Engineer: A lone histidine sits among the many nonpolar residues of this site. The target is a heme NO-binding domain-containing protein from Pseudomonadota, and the binder is a 63-residue minibinder with two helices.

Target sequence: MLGIVFTSFVEMVEQHFSPQEAEALLSEAGFSHGGAYTAVGYYPFEDLHTLLSLLSAKTGIAESELLYSFGKFLFVVLARSHESMLWEKGNLFELLACIDNEIHQEVRQLYVNADLPSFTVLERTERHMLLLYQSKRRLEILAKGLIEGAAIFYDTPVTVKLRPLDTPASGTLLEVRLF

Starting binder: SMSIEEAIEKVEEEIEKIEEEVKEAIRESGGLDSEEVQRLIRKLKFFQKILFLLQMLSAVDSD

Analyst: That histidine is the target's H82, and it meets the binder's second helix. Every structure and outcome here is computed, with no binding measurements behind it.

Engineer: Would the binder substitutions I8V and D61N leave binding unaffected?

Analyst: No, predicted binding rises, and both carry forward. V8, in the first helix, keeps the contact with target L2. N61, in the tail, stays against target P117 but drops a negative charge. These contacts neither explain the gain nor show which substitution supplies it.

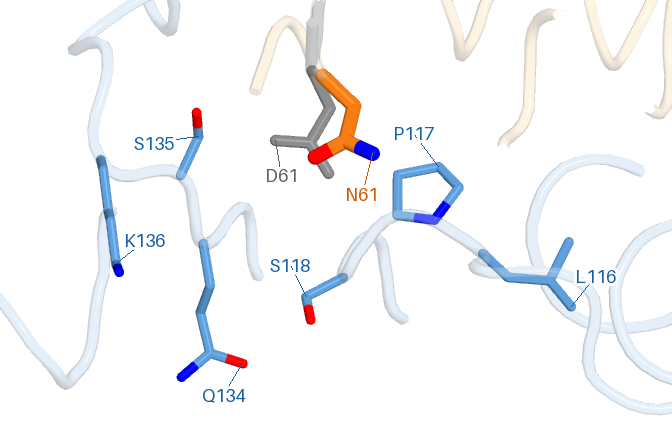
D61N beside target P117, S135 and K136, with the old side chain gray, the new one orange and the target's residues blue. Each close-up shows one of several predicted models, with close polar atoms joined by dashes; the text goes by what most predictions agree on, which may be fewer bonds.

Engineer: How does F47L fare against the best design so far?

Analyst: About equally in the prediction, so F47 stays. Its ring, on the second helix, rests on target L110, while the smaller leucine finds no steady partner. That contact seems to contribute little.

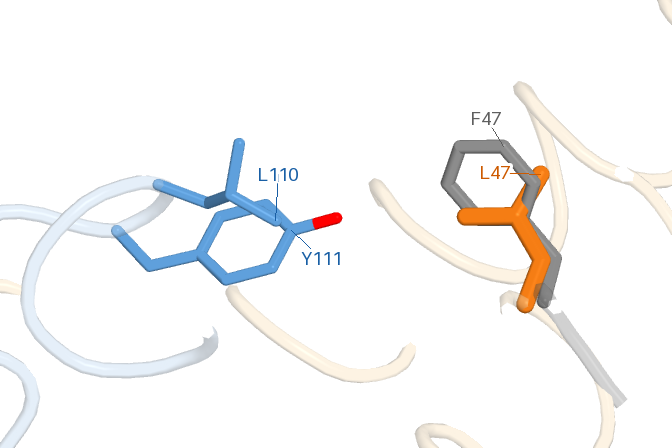
F47L near target L110 and Y111.

Engineer: Where does L53R with A59S rank?

Analyst: Below the best design so far, as modelled. R53 keeps the leucine's contacts with target C98, I99 and I103, adding a hydrogen bond to the C98 backbone and a salt bridge to E106. S59, like the alanine, only grazes the target. Putting a charge among nonpolar residues may cost more than the new bonds return, though the serine could also contribute.

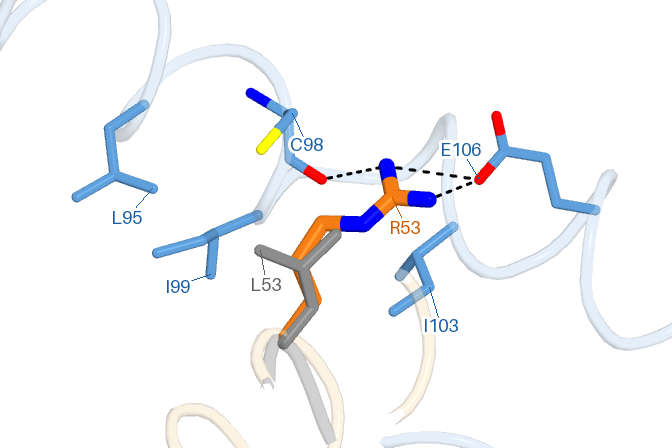
L53R among target C98, I99, I103 and E106.

Engineer: Is binding unchanged by K10L with F52Y?

Analyst: No, it is predicted to drop sharply, and the complex has no reliable placement. Beforehand, binder K10 lies against target Y111, and F52 sits among target F75, L78, H82, M85, L86 and L95. Tyrosine's hydroxyl might be unwelcome in that largely nonpolar pocket, but this step cannot separate the substitutions.

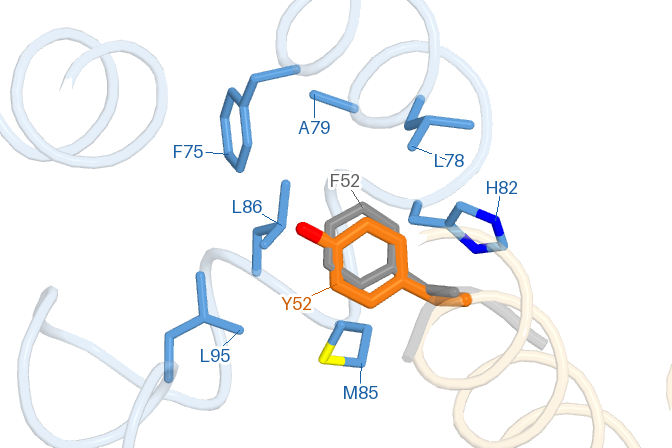
F52Y with target F75, L78, H82, M85 and L86.

Engineer: How does the variant with I50T and S58T fare?

Analyst: Worse, by prediction. On the second helix, I50 contacts target V107, whereas the smaller, more polar threonine only brushes I103 and E106. T58 keeps the serine's contact with target L2, but binder Q55 loses its own. Either substitution could be loosening the fit.

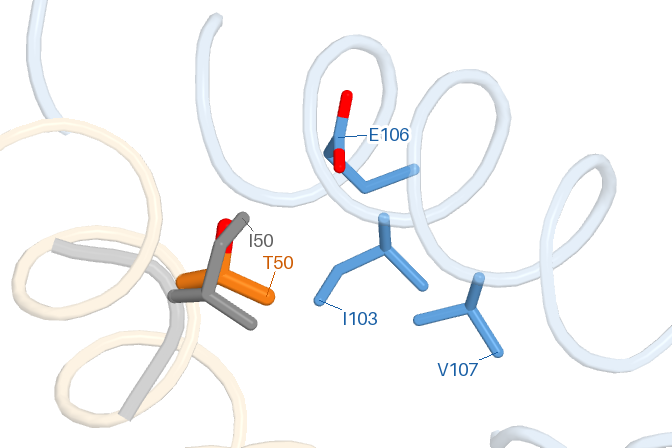
I50T near target I103, E106 and V107.

Engineer: How should E12L with V60S be ranked?

Analyst: Lower in predicted binding. Binder E12 scarcely reaches target Y42, and L12 has no steady contact. V60, ending the second helix, nestles among target F119, Y133, L142 and A143. Serine retains the backbone hydrogen bond to Y133, but its packing shrinks to A143. An underfilled pocket is the likelier cause, though the pair is not separated.

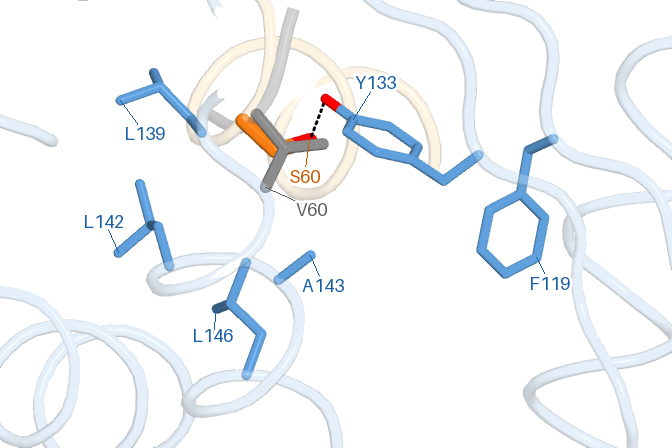
V60S among target F119, Y133, L142 and A143.

Engineer: Would L53F leave binding as it is?

Analyst: No, computed binding rises, and F53 joins the best design so far. The ring keeps the leucine's contacts with target C98, I99 and I103 and extends to M85 and L95. The pocket appears to have spare room that a larger nonpolar side chain can fill.

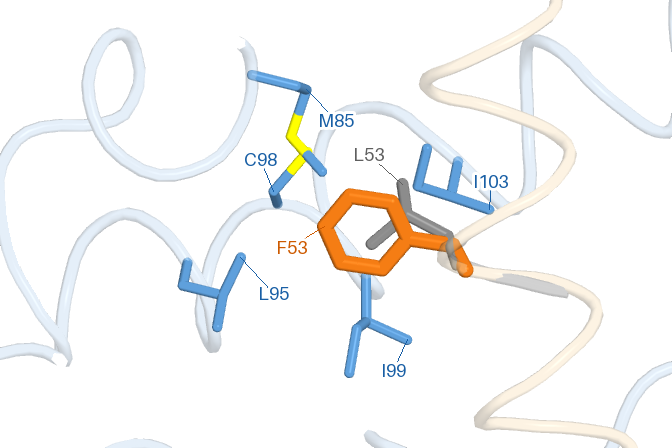
L53F among target M85, L95, C98, I99 and I103.

Engineer: How does K45D with F52Y fare against that design?

Analyst: Far worse in the prediction, with no trustworthy arrangement of the complex. Binder K45 forms a salt bridge with target E88, so an aspartate there could turn attraction into repulsion. Tyrosine again brings a hydroxyl to the pocket around target F75. Its recurrence makes it a suspect, but both changes are plausible causes.

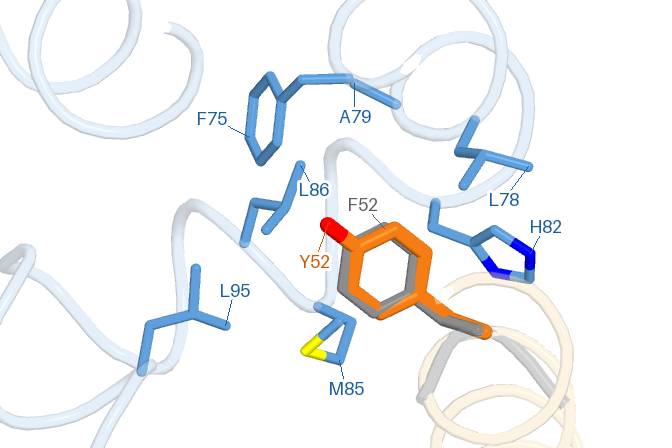
F52Y with target F75, L78, H82, M85 and L86.

Engineer: Where do E5K and S62E together rank?

Analyst: Below the best design so far in the prediction. Binder E5 hydrogen-bonds to the backbone of target M1 and touches M1, L2 and Y42, while lysine keeps only Y42. In the tail, E62 retains the backbone hydrogen bond to target R137 but loses the serine's bond to the K136 backbone. The nearby positive charges yield no salt bridge to it, and either lost bond might matter.

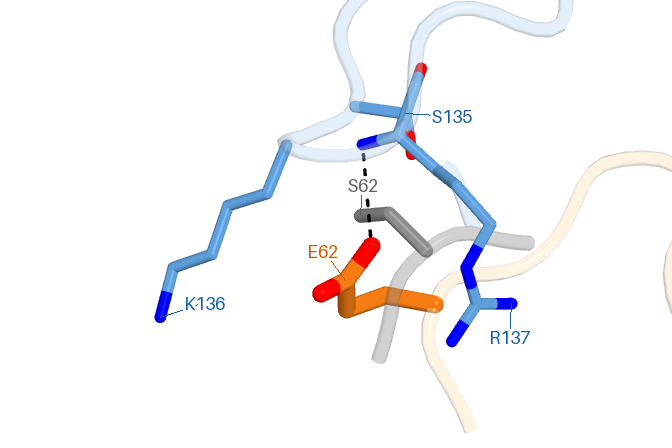
S62E beside target S135, K136 and R137.

Engineer: Is F52L neutral for binding?

Analyst: No, predicted binding falls steeply. Leucine still touches target L78, H82, M85 and L86 but no longer reaches F75, and binder F53 loses target M85. Being nonpolar is apparently not enough here, and the ring's reach and shape seem to matter.

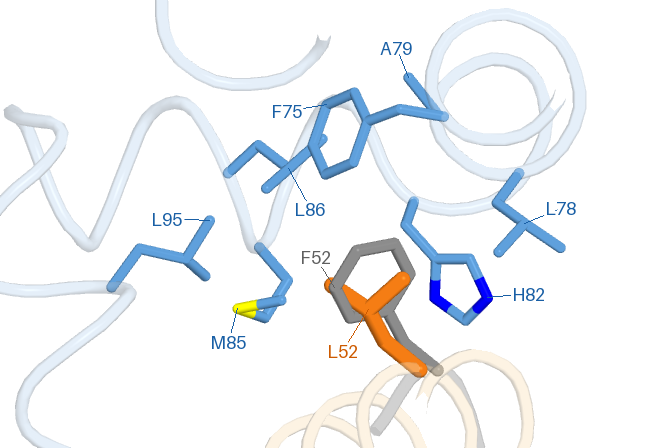
F52L with target F75, L78, H82, M85 and L86.

Engineer: How does F47R with F52Y fare?

Analyst: Far worse, as computed. R47 still rests on target L110. Y52 keeps target L78, H82, M85 and L86 but loses F75, as does binder M56. Since position 47 tolerates leucine, I suspect the tyrosine sits poorly in its pocket, though it never appears alone.

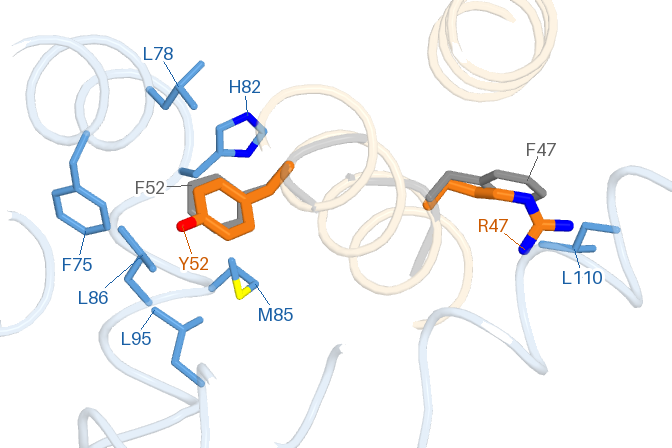
F52Y and F47R with target F75, L78, H82, M85, L86 and L110.

Engineer: How should F52M be ranked?

Analyst: Below the best design so far, though the predicted loss is smaller than with leucine. Methionine touches the same target residues as phenylalanine, including F75, while binder L54 loses target V107. A flexible chain may span the pocket without filling it as well as a rigid, flat ring.

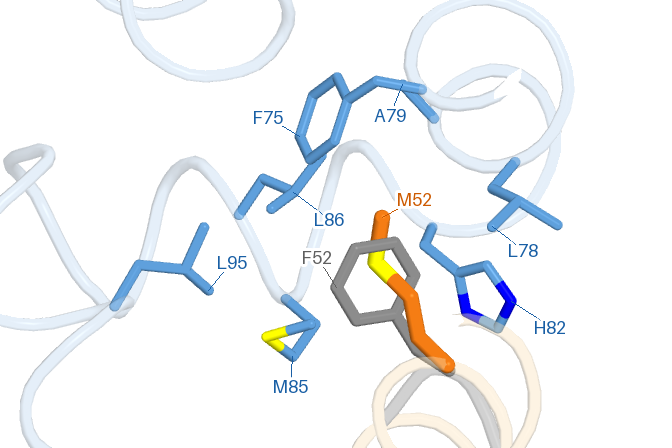
F52M with target F75, L78, H82, M85 and L86.

Engineer: Would F52L with S62L leave binding unaffected?

Analyst: No, a large drop is predicted. L52 again misses target F75. L62 gives up the serine's hydrogen bonds to target K136 and R137 and settles against M1, F45, R137 and L139. F52L alone already brings a large predicted loss, and the new tail contacts do not rescue it.

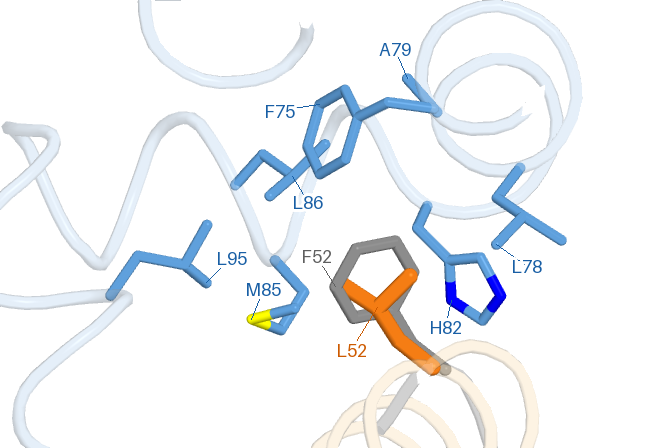
F52L with target F75, L78, H82, M85 and L86.

Engineer: How does Q48R with S62P fare?

Analyst: Better in the prediction, so both carry forward. R48, on the second helix, keeps the backbone hydrogen bond to target H82. P62 lies against target M1, F45, R137 and L139, as leucine does, but retains the backbone hydrogen bond to R137. Binder N61 also gains a hydrogen bond to the backbone of target D115. Proline may steady the tail against this patch, although the arginine could share the credit.

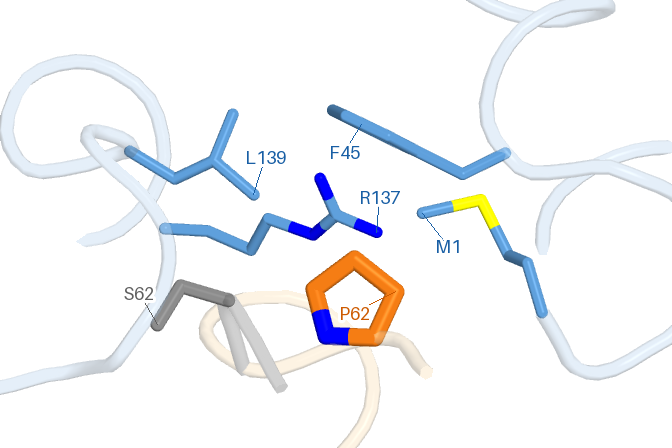
S62P with target M1, F45, R137 and L139, with the old binder laid onto the new pose.

Engineer: Where does F53I with V60H rank against this design?

Analyst: Far below it, as modelled. I53 touches only target I99 and E102, giving up the ring's contacts with M85, L95, C98 and I103. H60 adds a side-chain hydrogen bond to target Y133 and reaches P117 and L146, but loses F119. Binder M2 also loses its backbone pairing with the target. Underfilling one pocket and crowding another with a polar ring could both contribute.

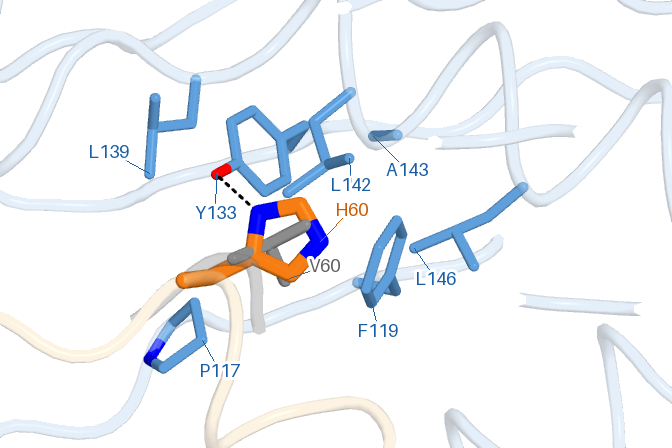
V60H among target P117, F119, Y133, L142, A143 and L146.

Engineer: Is binding unaffected by M2K with L57Q?

Analyst: No, it is predicted to fall a long way. Binder M2 leans on target Y111 and pairs its backbone with N113 and D115, whereas K2 makes no steady contact. On the second helix, Q57 trades the leucine's contacts with target P117 and F119 for a hydrogen bond to the L116 backbone. Both replace nonpolar side chains with polar ones, and their shares cannot be separated.

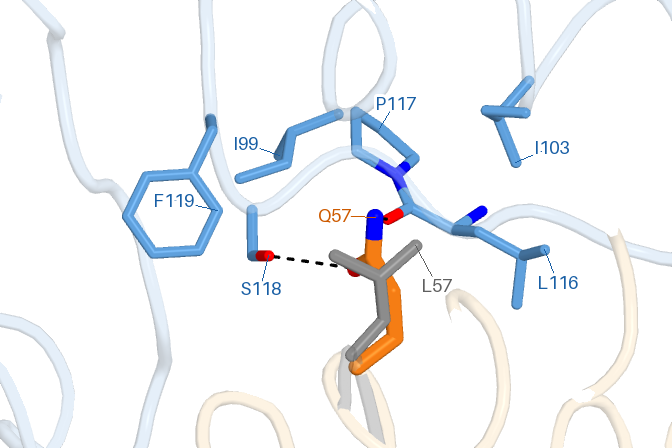
L57Q near target L116, P117 and F119.

Engineer: How does F53D with M56H fare?

Analyst: Far worse by prediction, and the binder cannot be placed with confidence. Aspartate would put a charge where F53 meets target L95, I99 and I103. Histidine would put a polar ring where M56 meets target F75. Either could be costly to bury, but there are no dependable new contacts to confirm that.

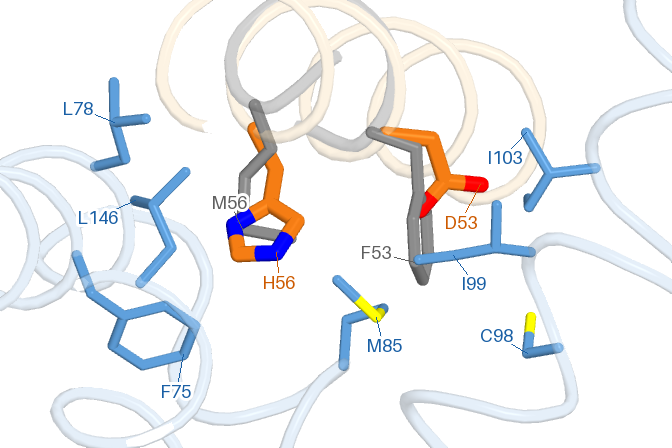
F53D and M56H near target F75, M85, C98, I99 and I103, with the variant laid onto the earlier design's pose.

Engineer: Which design is best overall?

Analyst: The one carrying I8V, Q48R, L53F, D61N and S62P. Its predicted binding is far better than the starting binder's, and its modelled interface is confident.

Final binder: SMSIEEAVEKVEEEIEKIEEEVKEAIRESGGLDSEEVQRLIRKLKFFRKILFFLQMLSAVNPD

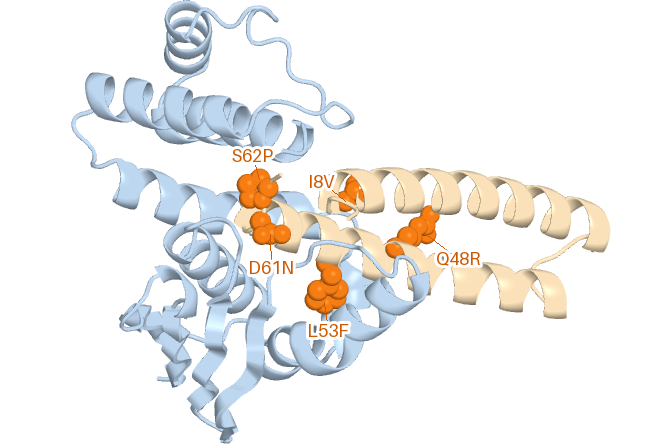
The whole final complex, with the target pale blue, the binder pale orange and the side chains that differ from the start as orange spheres.

Engineer: What does this target want from a binder?

Analyst: The predictions favor a nonpolar face on the second helix, centered on phenylalanines at 52 and 53. Binder F52 fills the pocket formed by target F75, L78, H82, M85 and L86, and F53 reaches target M85, L95, I99 and I103. These have the clearest support, from single substitutions.

Paired substitutions suggest, less firmly, keeping binder I50, M56 and L57 nonpolar, with a compact valine at 60. At the ends, the predictions favor M2 with its backbone paired to target N113 and D115, E5 beside target M1, and a tail with N61 and P62. Position 47 tolerates leucine.

They disfavor leucine, methionine and probably tyrosine at 52. They also weigh against charged or polar side chains along the nonpolar face, even where these offer a new hydrogen bond or salt bridge.